# Tuning a minibinder against a GyrI-like domain

The target was a GyrI-like domain-containing protein from Micropruina sp. Its site combined aromatic and other nonpolar side chains from strands and helices with bordering loops and several acidic residues.

Target sequence: MEISEPLTEPTLVTREAHPAVIVRHLGVRADQLPSLFDAGFPALAASGVPINGPAFAAYHGDPSASFDLDIGFPVAETLGDPVQVGELTVRASELPGGELFGLTHVGPYDTLAQSWDRLATAATERGLQPSGFFEVYVTEPSPEVDPATLRTDLFLVV

Starting minibinder, 65 residues: QSYEELVDNPEARLELAEAMAQAILVFLIRRYSEEERERLIDELRDGVRRGDAEFVEEFFRRVRR

Structure prediction before any mutation:
């Protein structure tokens, strides 16, 4: 999967959707995220579908109400039938495309909320009404990666 | 590049979950003034940096109201 240039300011872009495999969770609360991420990514890899791009997490719905979370990886070809991995179902989906409003965060994750607030505020100022949001973890965190260099692409689906 | 770190490293997966939690916070607090949002964002960041999981859990319960 080809990685685009960083978006250094809030920018409206049109992107093609990309085939992905996901694990989907309904009615998610923020306090569940550690366990969902911990179980989800190994399950996606265990499905046997070749991964060809960075992980993403997509959130749909109103955070103060019921919402859905997709945890996923891009893949070269669409998965056919769902694959059961333990209690989790790995299913075909897409890294979201269409009209997006994006901003690239470069740095440690503990400043991500500042970038999200900047993006969300810019969307409000432009009168955009997002239907969802997602993060693309272009650089995986690891002991060998300087946190100051981590790249996370932030998107609103508009 | 290999995408095996998230498969093999629980701490990497936890970091991503914490990143997503920050995104959720921003959308929970849209109703607040800019000054209030800045304070809440700083408050979450400080709790995450000190590893205070009980604080973070209670923080989200509080802001969801």
């Amino acid at each position: 999967m080809e990685i685009s240039e960083p978006l250094t300011e809030p920018t409206l872009v049109t992107r093609e959707a990309h085939p992905a495999v996901i694990v989907r969770h309904l009615g998610v609360r923020a306090d569940q995220l550690p366990s969902l991420f911990d179980a989800g990514f190994p399950a996606l890899a265990a499905s046997g579908v070749p991964i060809n791009g960075p992980a993403f997490a997509a959130y749909h719905g109103d955070p103060s109400a019921s919402f859905d979370l997709d945890i996923g990886f891009p893949v070269a070809e669409t998965l056919g039938d769902p694959v059961q991995v333990g209690e989790l179902t790995v299913r075909a989906s897409e890294l979201p495309g269409g009209e997006l409003f994006g901003l690239t965060h470069v740095g440690p994750y503990d400043t991500l909320a500042q970038s999200w607030d900047r993006l969300a505020t810019a969307a409000t100022e432009r009168g955009l009404q997002p239907s969802g949001f997602f993060e693309v973890y272009v650089t995986e965190p690891s002991p060998e990666v300087d946190p100051a260099t981590l790249r996370t692409d932030l998107f609103l689906v508009v | 590049q290999s995408y095996e770190e998230l498969v093999d490293n629980p701490e990497a997966r936890l970091e991503l979950a914490e990143a997503m939690a920050q995104a959720i916070l921003v959308f929970l607090i849209r109703r607040y003034s800019e000054e209030e949002r800045e304070r809440l964002i700083d408050e979450l960041r400080d709790g995450v940096r000190r590893g205070d999981a009980e604080f973070v859990e209670e923080f989200f319960r509080r802001v969801r109201r």

The binder met this site mainly through its N-terminal loop and the first of three helices. All structures and binding outcomes here were computed, with no affinity measurements behind them. Each mutant was built on, and compared with, the current lead, initially the starting design. Swaps always refer to binder residues.

## 1. E15Q+L16A+L28F

The helix 1 swaps E15Q+L16A+L28F left the ranking about level, so the starting design stayed. Q15 and F28 kept their predecessors' contacts. The shorter A16 still touched target F37 and Y137 but lost F41, Y109 and P141. New contacts from the binder's N-terminal loop may have compensated.

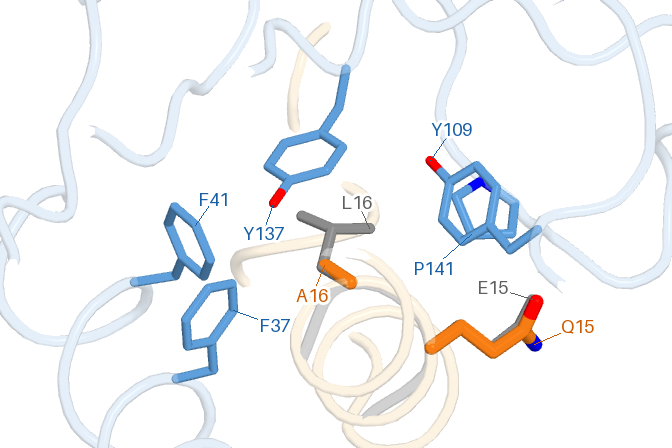
L16A and E15Q beside target F37, F41, Y109, Y137 and P141, with old side chains gray, new ones orange and target residues blue. Throughout, dashed lines are the polar contacts of just the one model drawn; only those that persist from model to model count as bonds in the text.

## 2. R30L

R30L ranked higher and became the current lead. In the loop after helix 1, arginine had formed a salt bridge with target D117, hydrogen-bonded to T121 and touched A120. Leucine kept only A120. A compact nonpolar group may suit that alanine better, and exposed salt bridges often contribute little because water competes for both partners.

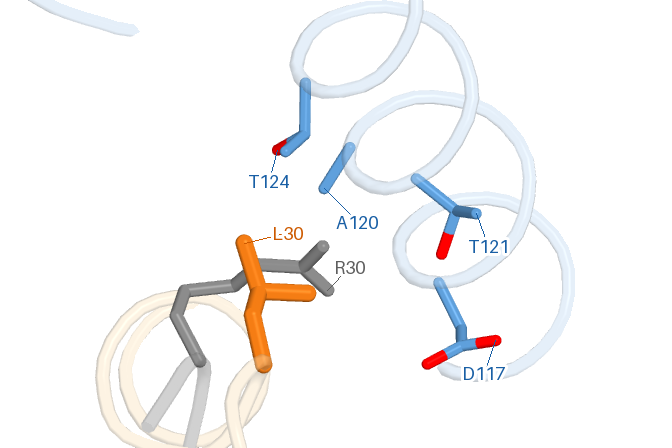
R30L with target D117, A120, T121 and T124.

## 3. I41A+R49K

With I41A+R49K in helix 2, the modelled interface deteriorated sharply. I41 had rested against target A113, which alanine hardly reached, and K49 lost arginine's faint contact with D110. These small losses explain the drop poorly. Removing isoleucine's bulk might also have loosened the binder's helical bundle, but neither swap was tested alone.

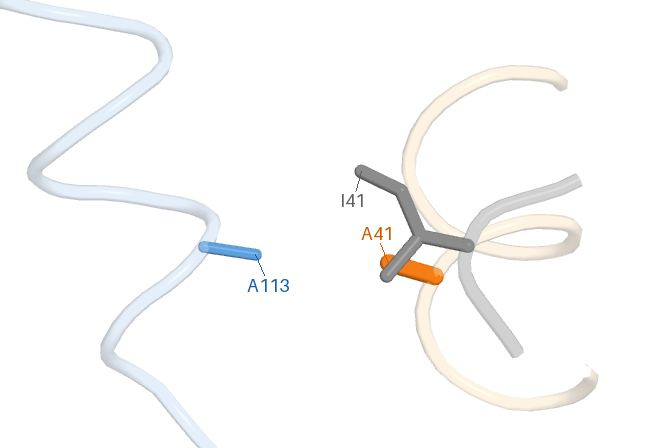
I41A with target A113.

## 4. Y3W

Y3W ranked lower. In the N-terminal loop, tyrosine had lain along target I51, N52, G53 and P54 while also reaching E140. Tryptophan kept P54 and E140 and found F73, but gave up I51 through G53. The larger ring probably fitted that stretch of target loop less well.

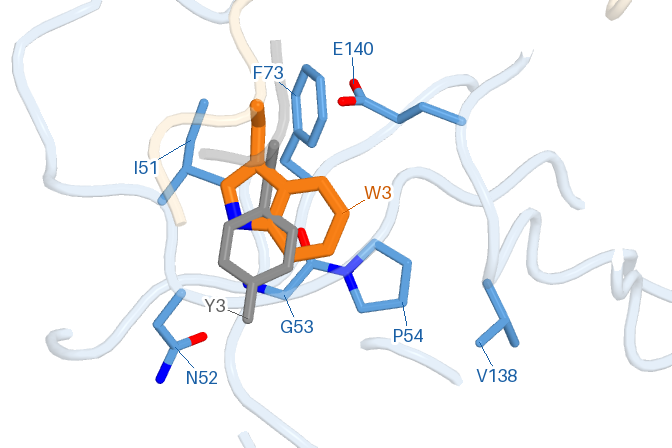
Y3W with target I51, N52, G53, P54, F73 and E140.

## 5. E5M

The modelled interface deteriorated with E5M. Methionine preserved the backbone hydrogen bond to target E140 but lost glutamate's contacts with P141 and S142. Binder N9 also lost its hydrogen bond to the P141 backbone. A long, greasy side chain here seemed to disturb how the two loops lay together.

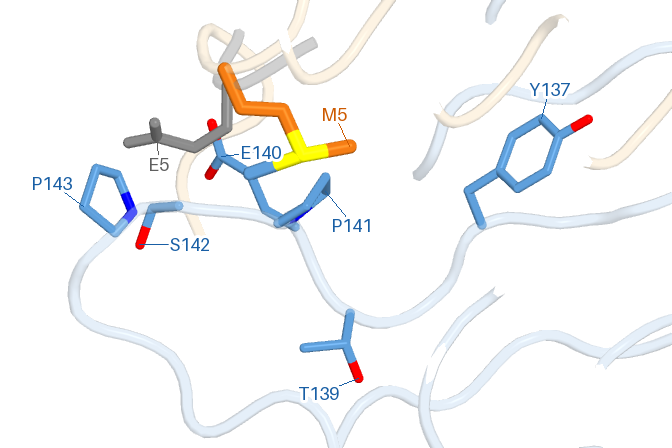
E5M with target E140, P141, S142 and P143.

## 6. E4L+E5A

E4L+E5A improved the modelled interface, and both swaps were carried forward. E4 had only grazed target E140, whereas L4 reached F73 and made a backbone hydrogen bond to E140. A5 retained its own backbone bond and the P141 contact. Covering an aromatic ring and removing negative charges near E140 could both have helped, though the swaps' shares are unknown.

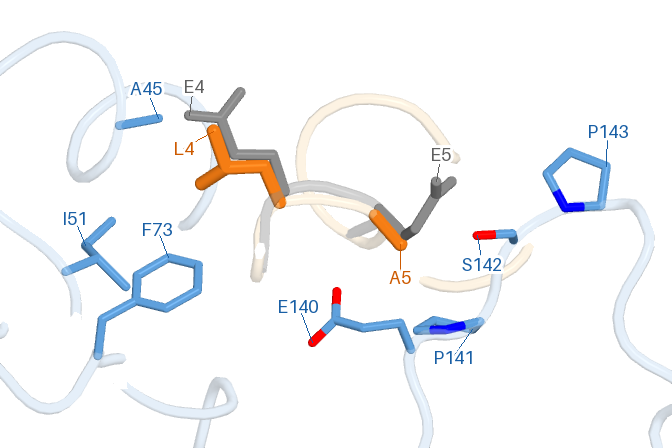
E4L and E5A with target A45, I51, F73, E140 and P141.

## 7. V7A

V7A made little difference to the ranking and was not kept. Valine had touched target F41, P42 and A45 from the N-terminal loop, and alanine only skimmed them. Binder L4 picked up A45, perhaps covering part of the loss.

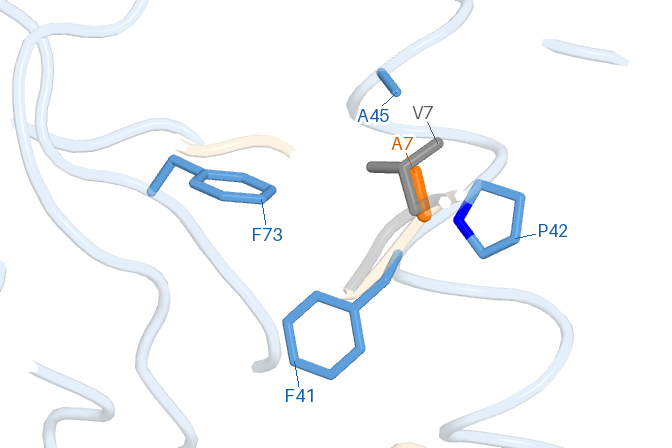
V7A with target F41, P42, A45 and F73.

## 8. A12K+A23G+R64P

A12K+A23G+R64P ranked much lower. K12 still touched target P141, but G23 lost alanine's close fit against W116 and F133. In helix 3, P64 lost arginine's hydrogen bonds to the backbone of target P63 and A65, along with the S64 contact. Glycine and proline both tend to destabilize helices, so either could have contributed.

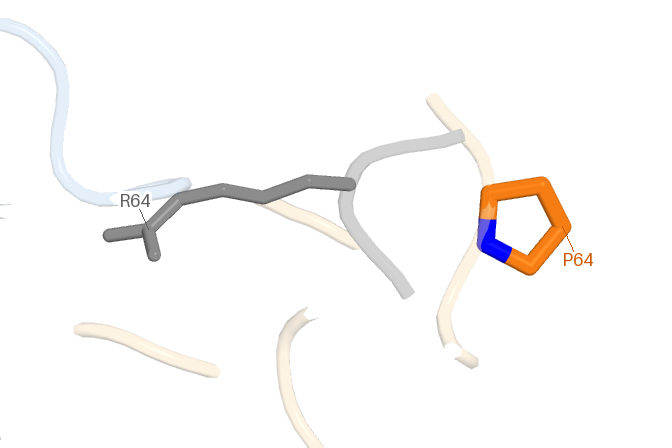
R64P, with the old binder laid onto the new pose and no target residue near enough to draw.

## 9. V7L+I24L+L28P

The mutant V7L+I24L+L28P ranked lower. L7 lost target F41, while L24 kept Y59, F67 and F133 and added P63. Binder P28 still touched P63, but neighbouring F27 lost target W116. Proline lacks the backbone NH needed for helical hydrogen bonding and may have distorted the end of helix 1, although its effect was not isolated.

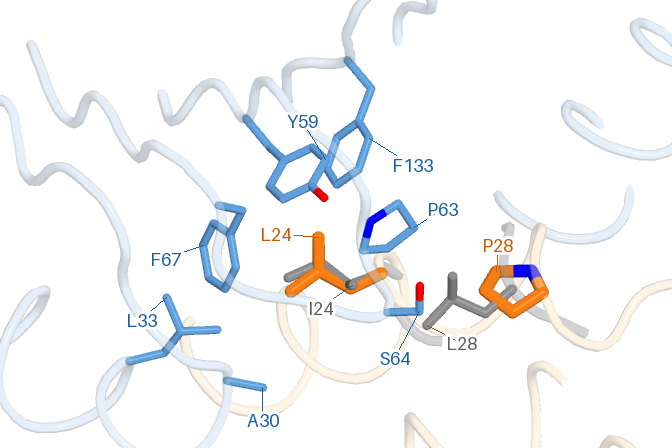
I24L and L28P with target Y59, P63, S64, F67 and F133.

## 10. L14M+A19W+E57Y

L14M+A19W+E57Y made the modelled interface deteriorate markedly. M14 kept target P34 and added D38, while Y57 in helix 3 lost a marginal contact with R29. A19 had sat against target L112, but tryptophan met Y109 and D110 instead. Too much bulk on this face of helix 1 is a plausible cause, unproven with the other swaps present.

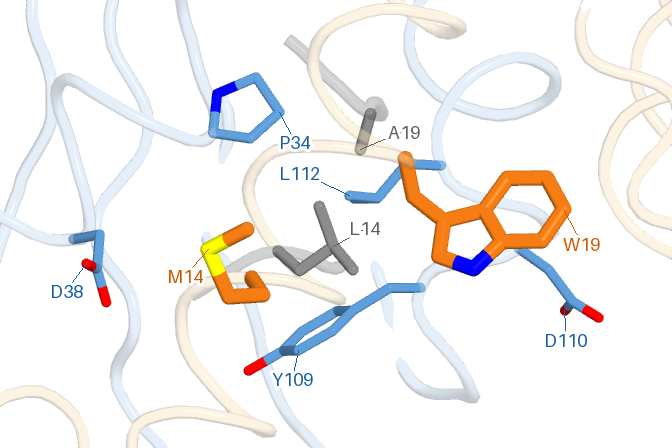
A19W and L14M with target P34, D38, Y109, D110 and L112.

## 11. E15D+A21D+F27Y

E15D+A21D+F27Y ranked far lower, and its position on the target was too uncertain to read new contacts. Previously, E15 had touched target Y109, A21 had brushed A30 and L33, and F27 had nestled among P63, W116, A120, F133 and L156. A hydroxyl in that nonpolar pocket or a charge near L33 could be costly, and aspartate also favors helices poorly.

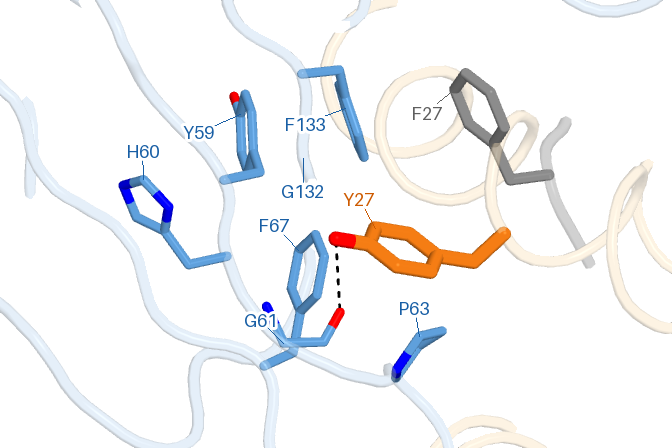
F27Y with target Y59, P63, F67 and F133.

## 12. L14Q+M20F+R37K

L14Q+M20F+R37K ranked higher and took over as the current lead. Q14 still touched target P34, and K37 in helix 2 preserved the salt bridge with D117. F20, midway along helix 1, kept methionine's contacts with L33, F37, A57 and F133 and added A58, Y59 and L69. Fuller occupation of this hydrophobic pocket is an appealing explanation, but no mutant isolated M20F.

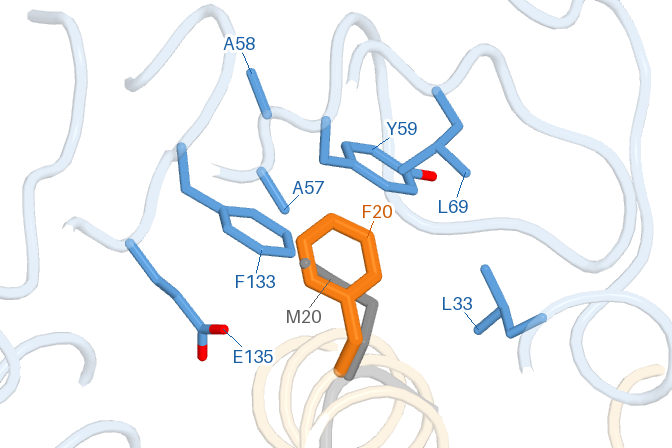
M20F with target L33, A57, A58, Y59, L69 and F133.

## 13. E15Q

On its own, E15Q ranked about the same, and the current lead stood. Glutamine lay against target Y109 just as glutamate had. Consistent with the first mutant, this suggested that the contact did not need a negative charge.

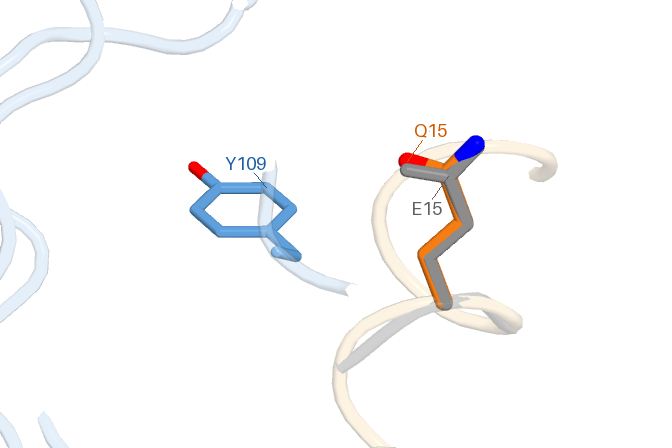
E15Q with target Y109.

## 14. A17L

The modelled interface deteriorated badly with A17L. Leucine touched the same target residues as alanine: L33, P34 and F37. Farther away, binder L4 lost both F73 and its backbone hydrogen bond to E140. The likely reading is that this spot on helix 1 had little spare room, so extra bulk shifted the binder.

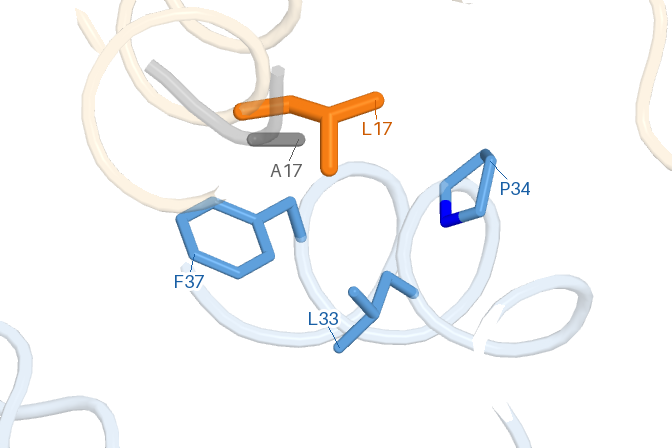
A17L with target L33, P34 and F37.

## 15. A17T+V56I

A17T+V56I ranked lower. T17 kept target L33 and P34 but lost F37, while I56 in helix 3 matched valine's contacts with A30 and D31. Threonine is larger and more polar than alanine and less comfortable in a helix. That fits the tight space inferred from A17L, though V56I may also have contributed.

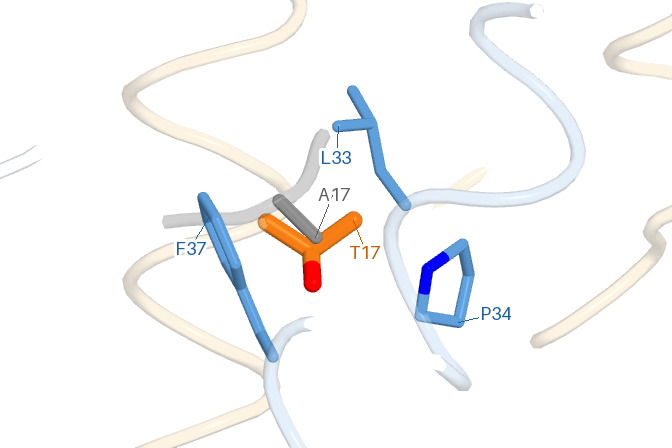
A17T with target L33, P34 and F37.

## 16. Y3L+A5K+Q14L

Y3L+A5K+Q14L ranked far below the current lead. L3 touched target I51 and F73 but abandoned N52, G53, P54 and E140. K5 traded P141 for S142 and lost its backbone hydrogen bond to E140, although binder L6 gained one. L14 simply kept P34. The rearranged N-terminal loop seems the likelier cause, but the blame could not be divided.

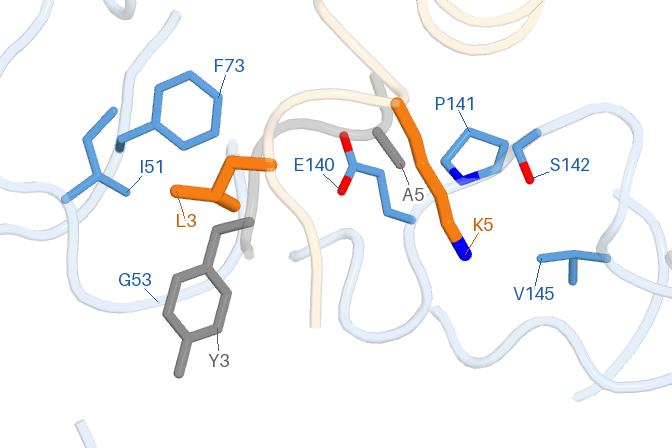
Y3L and A5K with target I51, G53, F73, E140, P141 and S142.

## The final design

Mutant 12 was the best overall, carrying E4L+E5A+L14Q+M20F+R30L+R37K. It ranked far higher than the start, and its interface was predicted with confidence.

Final sequence: QSYLALVDNPEARQELAEAFAQAILVFLILRYSEEEKERLIDELRDGVRRGDAEFVEEFFRRVRR

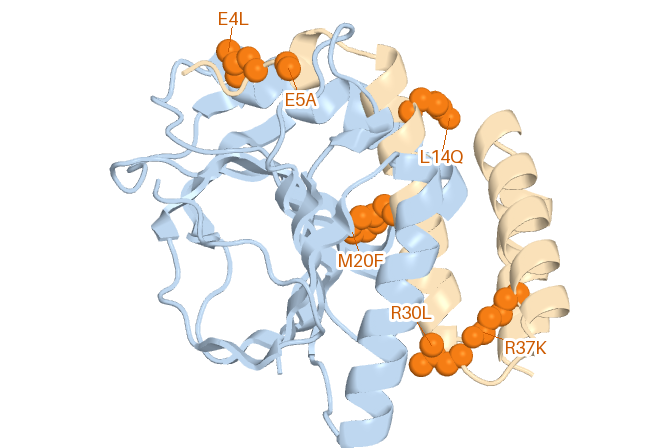
The final complex, with the target pale blue, the binder pale orange and side chains that differ from the start as orange spheres.

## What this target wants

The predictions favored a helix presenting large nonpolar side chains to the target's pockets and small ones at close approaches. In the best design, binder F20 filled the space around target L33, F37, Y59 and L69, I24 met F67, and F27 sat against W116, F133 and L156. Alanines faced target P34 and F37 at binder position 17, L112 at 19, and W116 at 23. The evidence for staying small was clearest at 17.

The N-terminal loop supplied another anchor. There the predictions favored tyrosine at 3 along target I51 through P54, and leucine at 4 paired with alanine at 5, both bonding through their backbones to E140. At the other end of helix 1, leucine was preferred to arginine at 30, while K37 maintained a salt bridge to target D117. Positions 7 and 15 tolerated alanine and glutamine, respectively.

The predictions argued most directly against leucine at 17, tryptophan at 3 and methionine at 5. Combined swaps gave less certain warnings against glycine or proline in the helices, bulk at 19, added polarity at 21 and 27, and trimming I41.